# Mutations at a nanobody interface with a Dyadobacter MORN repeat protein

## The site and the starting design

Lys94 is the most distinctive residue of this site: a positive charge on an exposed strand, directly beside the negative Asp95 and next to the hydrophobic run Phe91, Val92 and Val93. It belongs to the target, a MORN repeat variant from Dyadobacter. The binder is a nanobody, numbered here sequentially along its chain and not by an antibody scheme. Binding was never measured; both the structures and the effects described below are computed by a structure prediction model.

Target sequence: MKRYHLVFIFLLSLAENAFGQSAALFFQSADIGNARTDSSIRDVWPQKFGKYMRIKYTNGDKTKILKDSVWGFRSRKGRLYRMYKGEPYQFVVKDGYIKYYYDTFALTEPTIIPVTEARYSATLDSPIVFSKKKARRK

Starting design: QVQLVETGGGLVQPGGSLKLSCAASGSILDFIAVGWYRQAPGKQRELVATMYVDGVTNSEDSVKGRFTISRDNAKNTVYLQMNSLKPEDTAVYYCNALRTRYTLPEYWGQGTQVTVSS

Predicted starting complex, target first:
């Protein structure tokens, strides 16, 4: 029973990690998809009010870092966020543009509130703007 | 649901060149990152080069200056130009792509063999 239990837990944990569902911090945009990200992070989220990101490690330890020190993060559920002007923006890539959802509070992560107004950037590091045309294309 | 198919592998002499291709069944403009990994017999798969949606590239130190990642968006194809090949570059090369949808699925090709030998 113990051996089956450990193997079952390991297989479930491996499947989650294999799909990139573990949380991560990105100190620069090029950290996305980088194998060098810290795999000991279990969860990361921004303070609703304040200047810190909160981090929970797999061993239960907790710490915080400045929001301004990170480009973005992957949540425990695998959603990608860019930190922009102190706020988390969930994003997807579509047609070569980075599309951001306005209602992107990581604090309500189980709920994705439909947004009526999307935002865009042409690159992972360019300004977030209200239209594809303003995002500039190269 | 996205398929990746690698081609362009083969046998080449040391100092030679090869160009690998990875054809995607969907638009590569929907990936945040595409890249190449390799796995030699008995070794773990290792990153070779990555290209992000905004065109930024990153490559492993052992291949810098010799390997170049590129893409053709109209053909939904990613390339790895390999120059100055060495016997240590012998491996199966795999294409990889990362999406940003609700779950963050990775996609892998089946691999193409590259052999550098006299």
């Amino acid at each position: 029973m113990k051996r089956y239990h450990l193997v079952f837990i390991f297989l479930l944990s491996l499947a989650e990690n294999a799909f990139g569902q573990s949380a991560a911090l990105f100190f620069q945009s090029a950290d996305i998809g980088n194998a060098r990200t810290d795999s000991s992070i279990r969860d990361v989220w921004p303070q609703k009010f304040g200047k810190y990101m909160r981090i929970k490690y797999t061993n239960g330890d907790k710490t915080k870092i400045l929001k301004d020190s990170v480009w973005g993060f992957r949540s425990r559920k695998g959603r990608l966020y860019r930190m922009y002007k102190g706020e988390p923006y969930q994003f997807v890539v579509k047609d070569g543009y980075i599309k951001y959802y306005y209602d992107t509070f990581a604090l309500t992560e189980p709920t994705i509130i439909p947004v009526t107004e999307a935002r865009y950037s042409a690159t992972l590091d360019s300004p977030i703007v209200f239209s594809k045309k303003k995002a500039r294309r190269k | 649901q996205v398929q990746l198919v690698e081609t362009g592998g083969g046998l080449v002499q040391p100092g030679g060149s090869l160009k690998l291709s990875c054809a995607a069944s969907g638009s590569i403009l929907d990936f945040i990152a595409v890249g190449w990994y390799r796995q030699a017999p008995g070794k773990q798969r290792e990153l070779v080069a990555t290209m992000y949606v905004d065109g930024v590239t990153n490559s492993e130190d052992s291949v810098k200056g010799r390997f170049t990642i590129s893409r053709d968006n109209a053909k939904n194809t990613v390339y790895l130009q390999m120059n100055s090949l060495k016997p240590e570059d012998t491996a199966v090369y795999y294409c990889n792509a990362l999406r940003t949808r609700y779950t963050l699925p990775e996609y892998w090709g089946q691999g193409t063999q590259v052999t550098v030998s006299s």

In the starting model, the binder's CDR1 met the strand. Its Asp30 formed a salt bridge with target Lys94, and its Ile32 sat among target Ile32, Phe91, Val93 and Leu124. CDR2 covered target Ala30, Ile32, Thr123 and Leu124, while CDR3 ran along target Leu80, Val92 and Val93.

## F31G + I32L + L98F

Consider F31G + I32L + L98F. Relative to the starting design, the predicted affinity of this binder for the target was lowered, so the start was kept. Phe31 had only grazed target Val93, whereas the binder's Ile32 filled a hydrophobic cluster and Leu98 in CDR3 lay against target Gly33. The variant's own contacts could not be modelled reliably. One possible reason is that the bulkier phenylalanine at position 98 suited the space beside Gly33 less well.

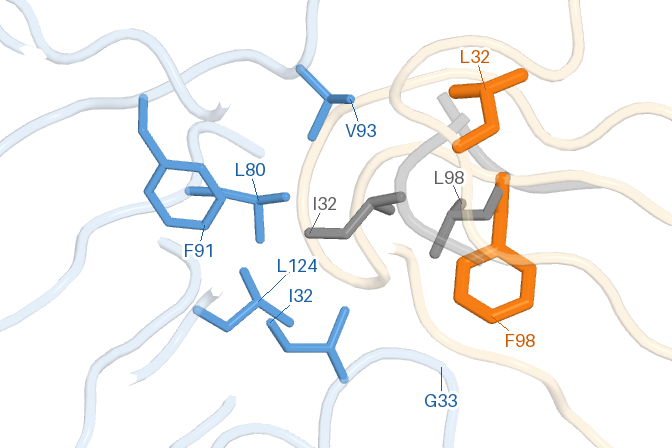
Close-up of I32L and L98F with target Ile32, Gly33, Leu80, Phe91, Val93 and Leu124; the old side chains are gray, the new ones orange and the target's residues blue. Dashes in these pictures mark polar contacts in a single prediction; the text follows the consensus of the predictions, so the two can differ.

## I32L + Y52N + T100V

The way I see it, I32L + Y52N + T100V was a loss for binding, as predicted against the starting design, which stayed in place. The Tyr52 side chain in CDR2 had hydrogen-bonded to the backbone of target Ala30 and Ile32 and covered Leu124. Thr100 in CDR3 had lain against target Leu80 and Val92, with a side-chain hydrogen bond to the backbone of Val93. The new pose was uncertain. Asparagine is smaller than tyrosine and has no aromatic ring, which may have cost contact, but the three mutations cannot be separated here.

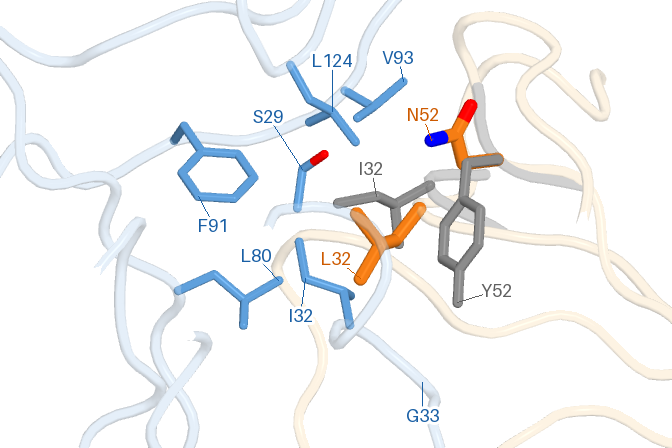
Close-up of I32L and Y52N with target Ser29, Ile32, Gly33, Leu80, Phe91, Val93 and Leu124.

## Y52N + D54T + L104F

With Y52N + D54T + L104F in place, predicted binding fell, and the starting design remained the best so far. Besides the Tyr52 contacts, this design altered Asp54 in CDR2, which had touched target Thr123 and Leu124 and hydrogen-bonded to the backbone of Leu124, and Leu104 in CDR3, which had covered target Leu80. No dependable model of the replacements emerged. Threonine lacks aspartate's charge, so a weaker polar contact at position 54 is a plausible contributor.

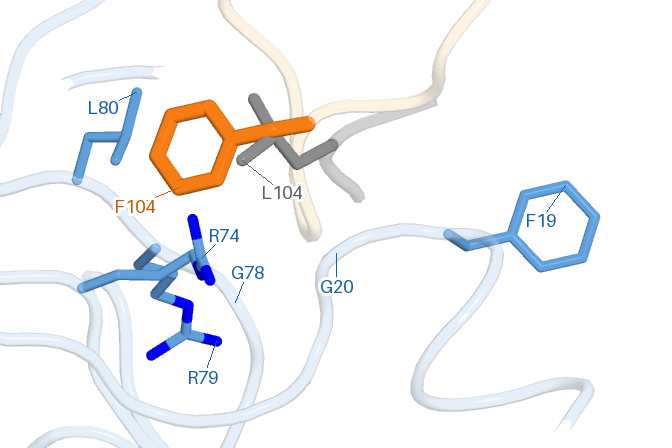
Close-up of L104F with target Phe19, Gly20, Arg74, Gly78, Arg79 and Leu80.

## L29V + D54N + L98T + L104F

For the variant L29V + D54N + L98T + L104F, predicted target affinity was lower than that of the starting design, which was carried forward. Leu29 in CDR1 had rested on target Asp95 and Gly96 and shared a backbone-to-backbone hydrogen bond with Gly96. The other three positions had met Leu124, Gly33 and Leu80 of the target. The variant's contacts were not resolved. Threonine is more polar than leucine, so L98T may have weakened the hydrophobic part of CDR3.

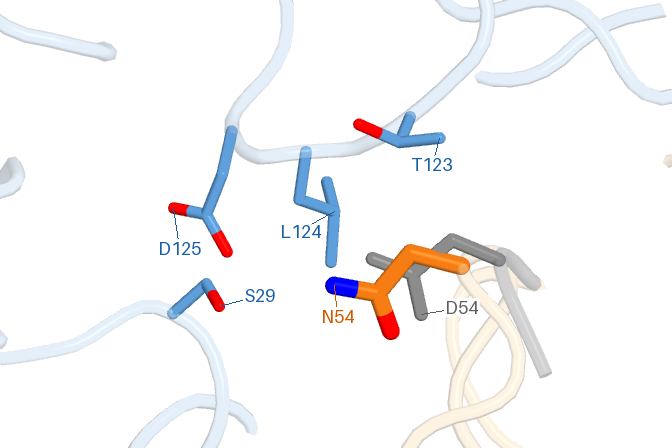
Close-up of D54N with target Ser29, Thr123, Leu124 and Asp125.

## D54R + Y102H + L104I

Relative to the starting design, D54R + Y102H + L104I probably bound worse, according to the prediction, and was set aside. Tyr102 in CDR3 had hydrogen-bonded to target Arg79, while Asp54 had held the Leu124 backbone and Leu104 had covered Leu80. How the new side chains sat remained unclear. D54R reversed a charge and added bulk at a position that had suited a small acid, which may explain part of the loss.

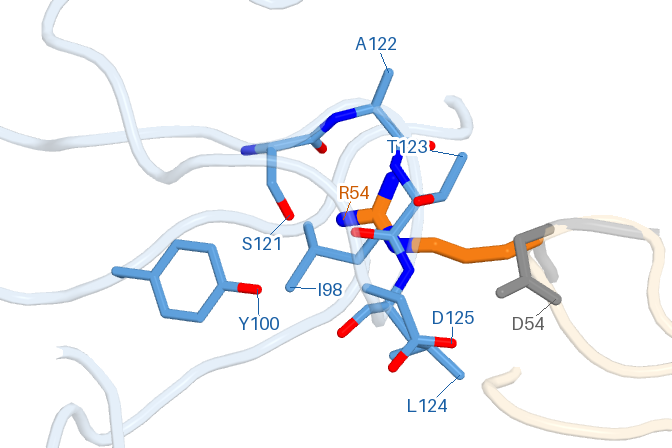
Close-up of D54R with target Ile98, Tyr100, Ser121, Ala122, Thr123, Leu124 and Asp125.

## D30W + Y52Q + Y102F + L104S

The D30W + Y52Q + Y102F + L104S variant was scored, and the predicted verdict was detrimental; the starting design stood. Asp30 had paired with target Lys94 and hydrogen-bonded to the backbone of Asp95, despite lying close to that residue's like charge. Tryptophan carries no charge with which to answer Lys94, a likely part of the cost. Y102F also removed the hydroxyl of a tyrosine that had hydrogen-bonded to target Arg79. The modelled pose was too uncertain to divide the blame.

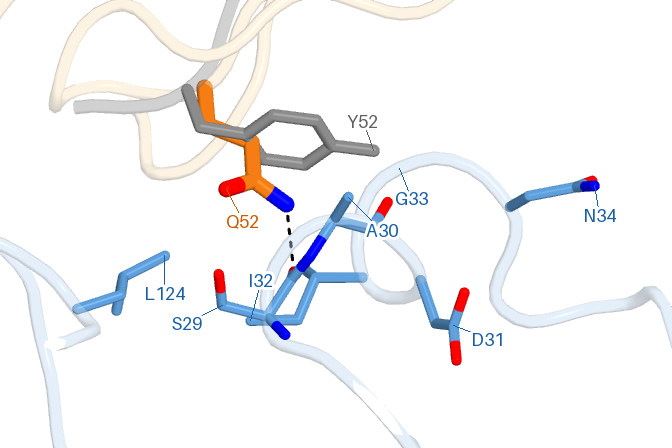
Close-up of Y52Q with target Ser29, Ala30, Asp31, Ile32, Gly33, Asn34 and Leu124.

## I32R + L98V + L104H

Consider I32R + L98V + L104H. Relative to the starting design, the predicted affinity of this binder for the target was lowered, and the mutations were not kept. All three replaced hydrophobic side chains that had faced target residues: Ile32 in its cluster, Leu98 by Gly33 and Leu104 by Leu80. The altered interface could not be placed with certainty. An arginine at position 32 would bring a positive charge to a hydrophobic cluster, a probable penalty.

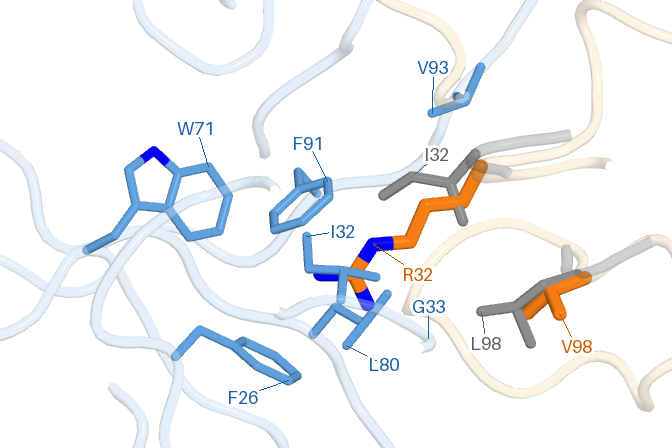
Close-up of I32R and L98V with target Phe26, Ile32, Gly33, Trp71, Leu80, Phe91 and Val93.

## D30T + Y52F + L98K

The way I see it, D30T + Y52F + L98K was a loss for binding, again as a prediction, and the starting design was retained. Threonine could not replace the salt bridge from Asp30 to target Lys94. Phenylalanine kept the ring of Tyr52 but not the hydroxyl, and lysine put a charge where Leu98 had touched target Gly33. The loss of the negative charge at position 30 is one reasonable inference, though the new contacts were not confidently modelled.

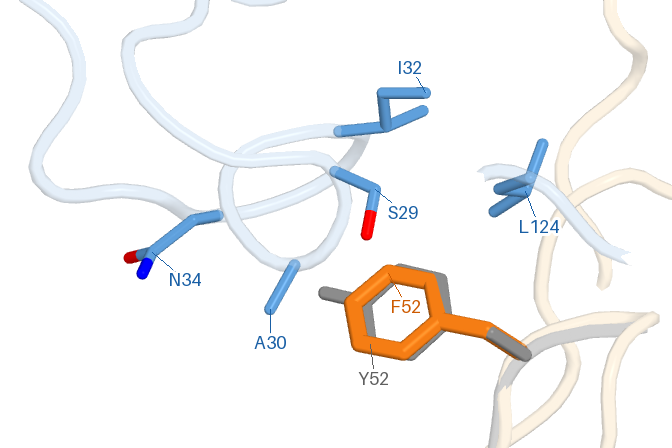
Close-up of Y52F with target Ser29, Ala30, Ile32, Asn34 and Leu124.

## Y52N + V56I + R99A + T100V

With Y52N + V56I + R99A + T100V in place, predicted binding rose, and this became the best design so far. Asn52 kept only its contact with target Leu124, giving up the tyrosine's hydrogen bonds. Val56 in CDR2 and Arg99 in CDR3 had made no steady target contact, and neither did their replacements. Val100 lost the threonine's side-chain hydrogen bond but touched target Leu80, Phe91, Val92 and Val93, and gained a backbone-to-backbone hydrogen bond with Val93. Valine's greater hydrophobicity suits that patch and may have helped. Y52N and T100V had also appeared together in a losing design alongside I32L, so their benefit depended on the company they kept.

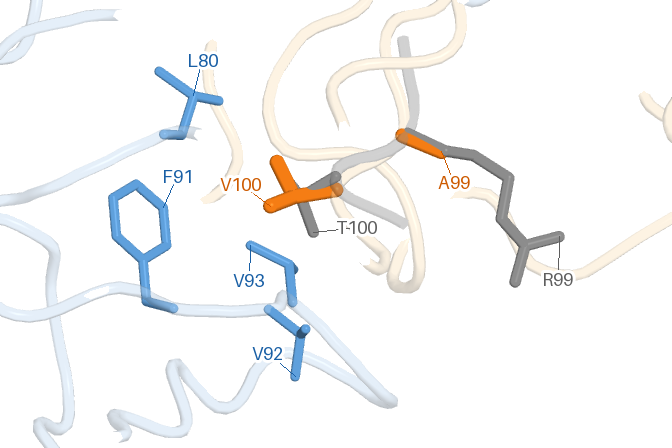
Close-up of T100V and R99A with target Leu80, Phe91, Val92 and Val93.

## T50L + V53A + Y102W

For the variant T50L + V53A + Y102W, predicted target affinity was far lower than that of the best design so far, which did not change. In that design, CDR2 residues Thr50 and Val53 had rested on target Gly33 and Leu124, and the backbone of Tyr102 had hydrogen-bonded to target Gln90. The replacements had no reliable pose. Alanine is smaller than valine and could have left Leu124 less well covered.

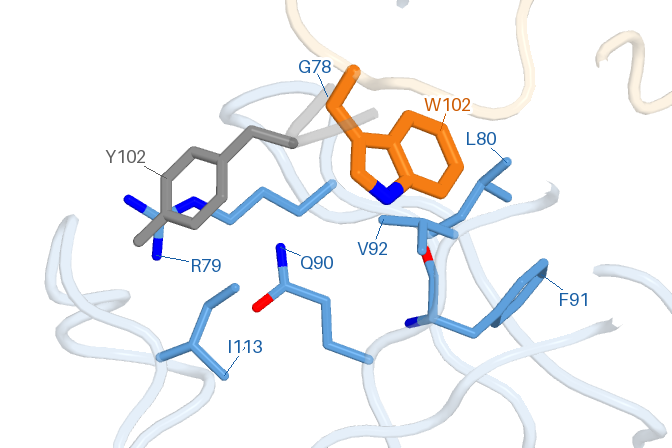
Close-up of Y102W with target Gly78, Arg79, Leu80, Gln90, Phe91, Val92 and Ile113.

## D30G + D54S + E106D

Relative to the best design so far, D30G + D54S + E106D probably bound far worse, the model predicted, and it was dropped. Asp30 had again formed a salt bridge with target Lys94, Asp54 had hydrogen-bonded to the Leu124 backbone, and Glu106 in CDR3 had lain against target Asn17. Glycine has no side chain to meet Lys94, which probably contributed. The variant's contacts were unresolved.

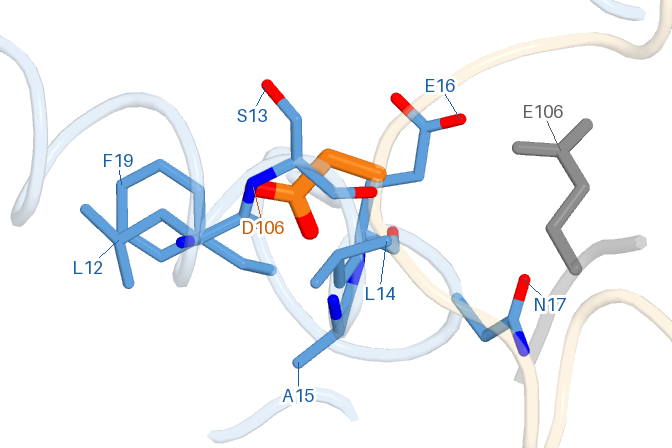
Close-up of E106D with target Leu12, Ser13, Leu14, Ala15, Glu16, Asn17 and Phe19.

## L29S + R101E + P105T

The L29S + R101E + P105T variant was scored, and the predicted verdict was strongly beneficial: it was far better and became the best design so far. Ser29 gave up leucine's contact with target Asp95 and its backbone hydrogen bond with Gly96, and merely brushed Val93. In CDR3, Glu101 grazed target Val92 as Arg101 had, while Thr105 lost a faint contact with Asn17 and Gln21. Asp30 gained a side-chain hydrogen bond to the Gly96 backbone but no longer formed its salt bridge with Lys94, though it still lay against that residue. These contacts do not explain so large a gain.

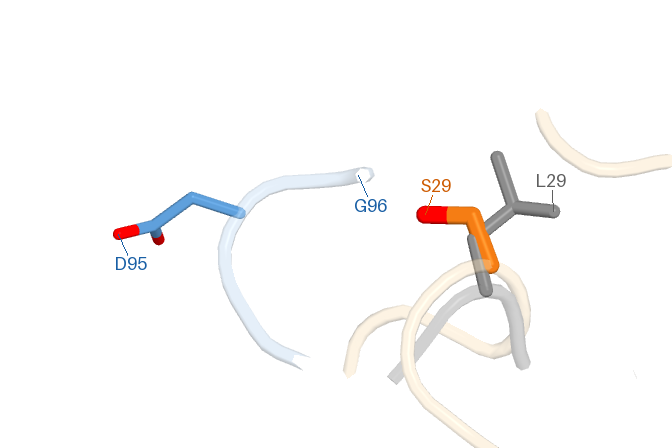
Close-up of L29S with target Asp95 and Gly96.

## A33G + E101L + Y102P

Consider A33G + E101L + Y102P. Relative to the best design so far, the predicted affinity of this binder for the target was lowered, and the mutations were discarded. Tyr102 had hydrogen-bonded to target Arg79 and covered Ile112; Pro102 only skimmed its neighbors. Ala33 in CDR1 and Glu101 lost slight contacts. The salt bridge from Asp30 to Lys94 returned, but the backbone pairing of Val100 with Val93 disappeared. Proline has neither tyrosine's ring nor its hydroxyl, a likely part of the loss.

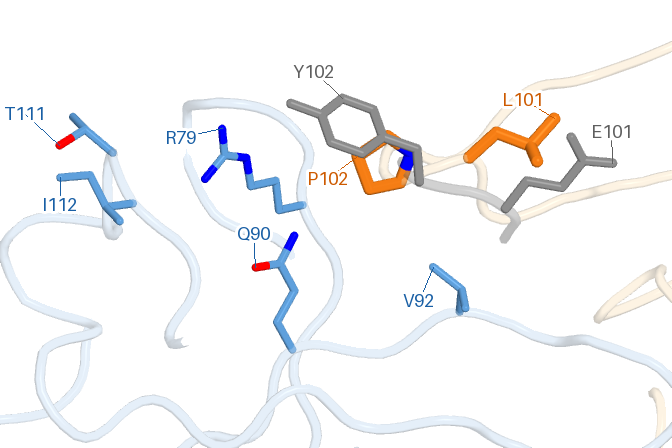
Close-up of Y102P and E101L with target Arg79, Gln90, Val92, Thr111 and Ile112.

## D30P + T50I + Y102D

The way I see it, D30P + T50I + Y102D was a heavy loss for binding, as predicted, and the best design so far was unchanged. Pro30 shifted to target Val93, abandoning Lys94 and the backbone hydrogen bonds to Asp95 and Gly96. Ile50 touched target Gly33 and Asn34 more firmly than threonine had. Asp102 formed a salt bridge with Arg79 but lost the contact with Ile112. Removing the negative charge opposite Lys94 may have outweighed these gains.

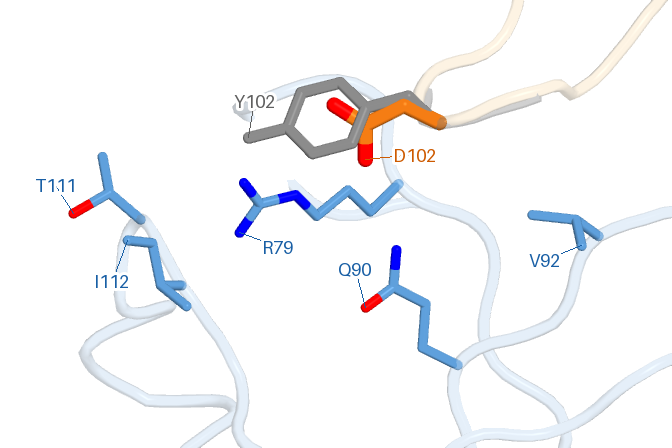
Close-up of Y102D with target Arg79, Gln90, Val92, Thr111 and Ile112.

## D30F + I32E + E106Y

With D30F + I32E + E106Y in place, predicted binding fell sharply, and the design was rejected. Asp30 had faced target Lys94, the binder's Ile32 had nestled against target Ile32, Phe91 and Val93, and Glu106 had grazed Phe19. The new arrangement was not confidently modelled. Glutamate's charge is poorly matched to the hydrophobic cluster, a probable reason for some of the loss.

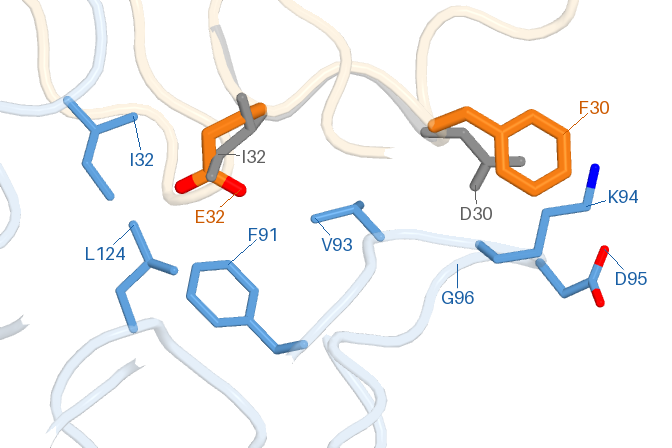
Close-up of I32E and D30F with target Ile32, Phe91, Val93, Lys94, Asp95, Gly96 and Leu124.

## S29N + D30Y + I32W + N52K

For the variant S29N + D30Y + I32W + N52K, predicted target affinity was far lower than that of the best design so far, which was kept. Ser29 and Asn52 had made only light contacts, with target Val93 and Leu124, whereas Asp30 and Ile32 had been more deeply engaged. No trustworthy pose was available. Tryptophan is hydrophobic but much larger than isoleucine, so it may not have fitted the same cluster.

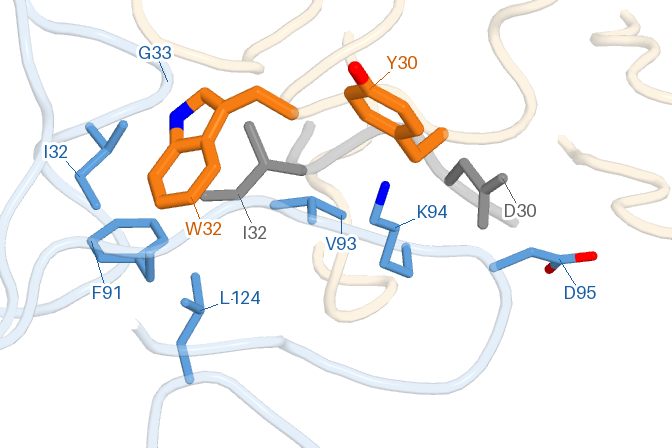
Close-up of I32W and D30Y with target Ile32, Gly33, Phe91, Val93, Lys94, Asp95 and Leu124.

## L98I + L104D + E106T

Relative to the best design so far, L98I + L104D + E106T probably bound worse, by the same prediction, and was not adopted. Asp104 gained a salt bridge with target Arg74 and kept the backbone pairing with Gly78. However, Ile98 exchanged leucine's contact with target Phe19 for a faint one with Gly33, and Thr106 lost a slight contact with Phe19. The reduced hydrophobic contact at Phe19 may have mattered, but the added contacts leave the result only partly explained.

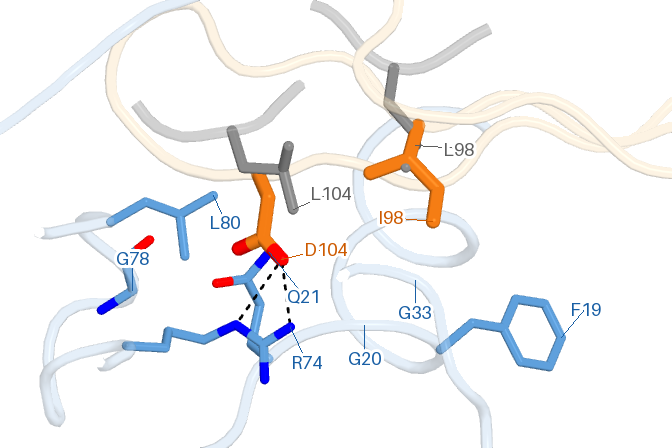
Close-up of L104D and L98I with target Phe19, Gly20, Gln21, Gly33, Arg74, Gly78 and Leu80.

## The final design

The best design overall was the one carrying Y52N + V56I + R99A + T100V and L29S + R101E + P105T. It was predicted to bind far better than the start, with moderate confidence in its modelled interface.

Final design: QVQLVETGGGLVQPGGSLKLSCAASGSISDFIAVGWYRQAPGKQRELVATMNVDGITNSEDSVKGRFTISRDNAKNTVYLQMNSLKPEDTAVYYCNALAVEYTLTEYWGQGTQVTVSS

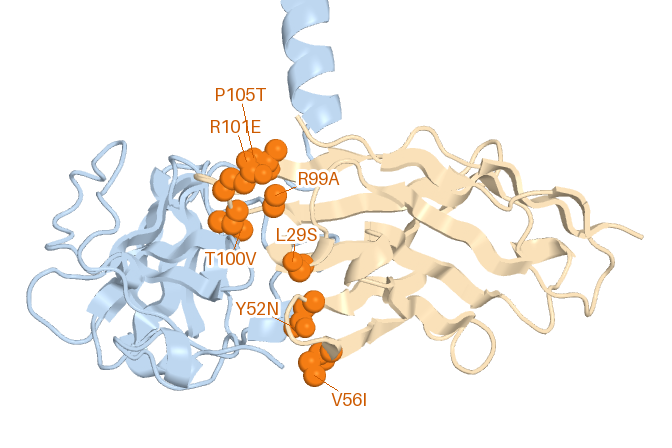
The whole final complex, with the target pale blue, the binder pale orange and the side chains that differ from the start shown as orange spheres.

## What this target wants from a binder

The predictions favor a small acid at binder position 30, facing target Lys94 and reaching the backbone of Asp95 and Gly96. Every replacement tried there, whether aromatic, small or proline, accompanied a loss. They also favor isoleucine at position 32, against target Ile32, Phe91 and Val93; leucine, tryptophan and charged residues all appeared in losing designs.

In CDR2, aspartate at position 54 is favored beside target Thr123 and Leu124, and valine at position 53 covers Leu124. Asparagine at position 52 was acceptable in the final setting, though it had lost in others. In CDR3, the predictions favor a hydrophobic valine at position 100 along target Leu80, Val92 and Val93, tyrosine at 102 for Arg79 and Ile112, and leucine at both 98 and 104. Serine at 29 and glutamate at 101 belonged to the largest gain, but their separate shares are unknown.

What to avoid, on these predictions, is losing the negative charge opposite Lys94, placing charge in the hydrophobic cluster, or trading Tyr102 for a new salt bridge alone. Because every design combined several mutations, these preferences remain inferences about positions, not isolated effects.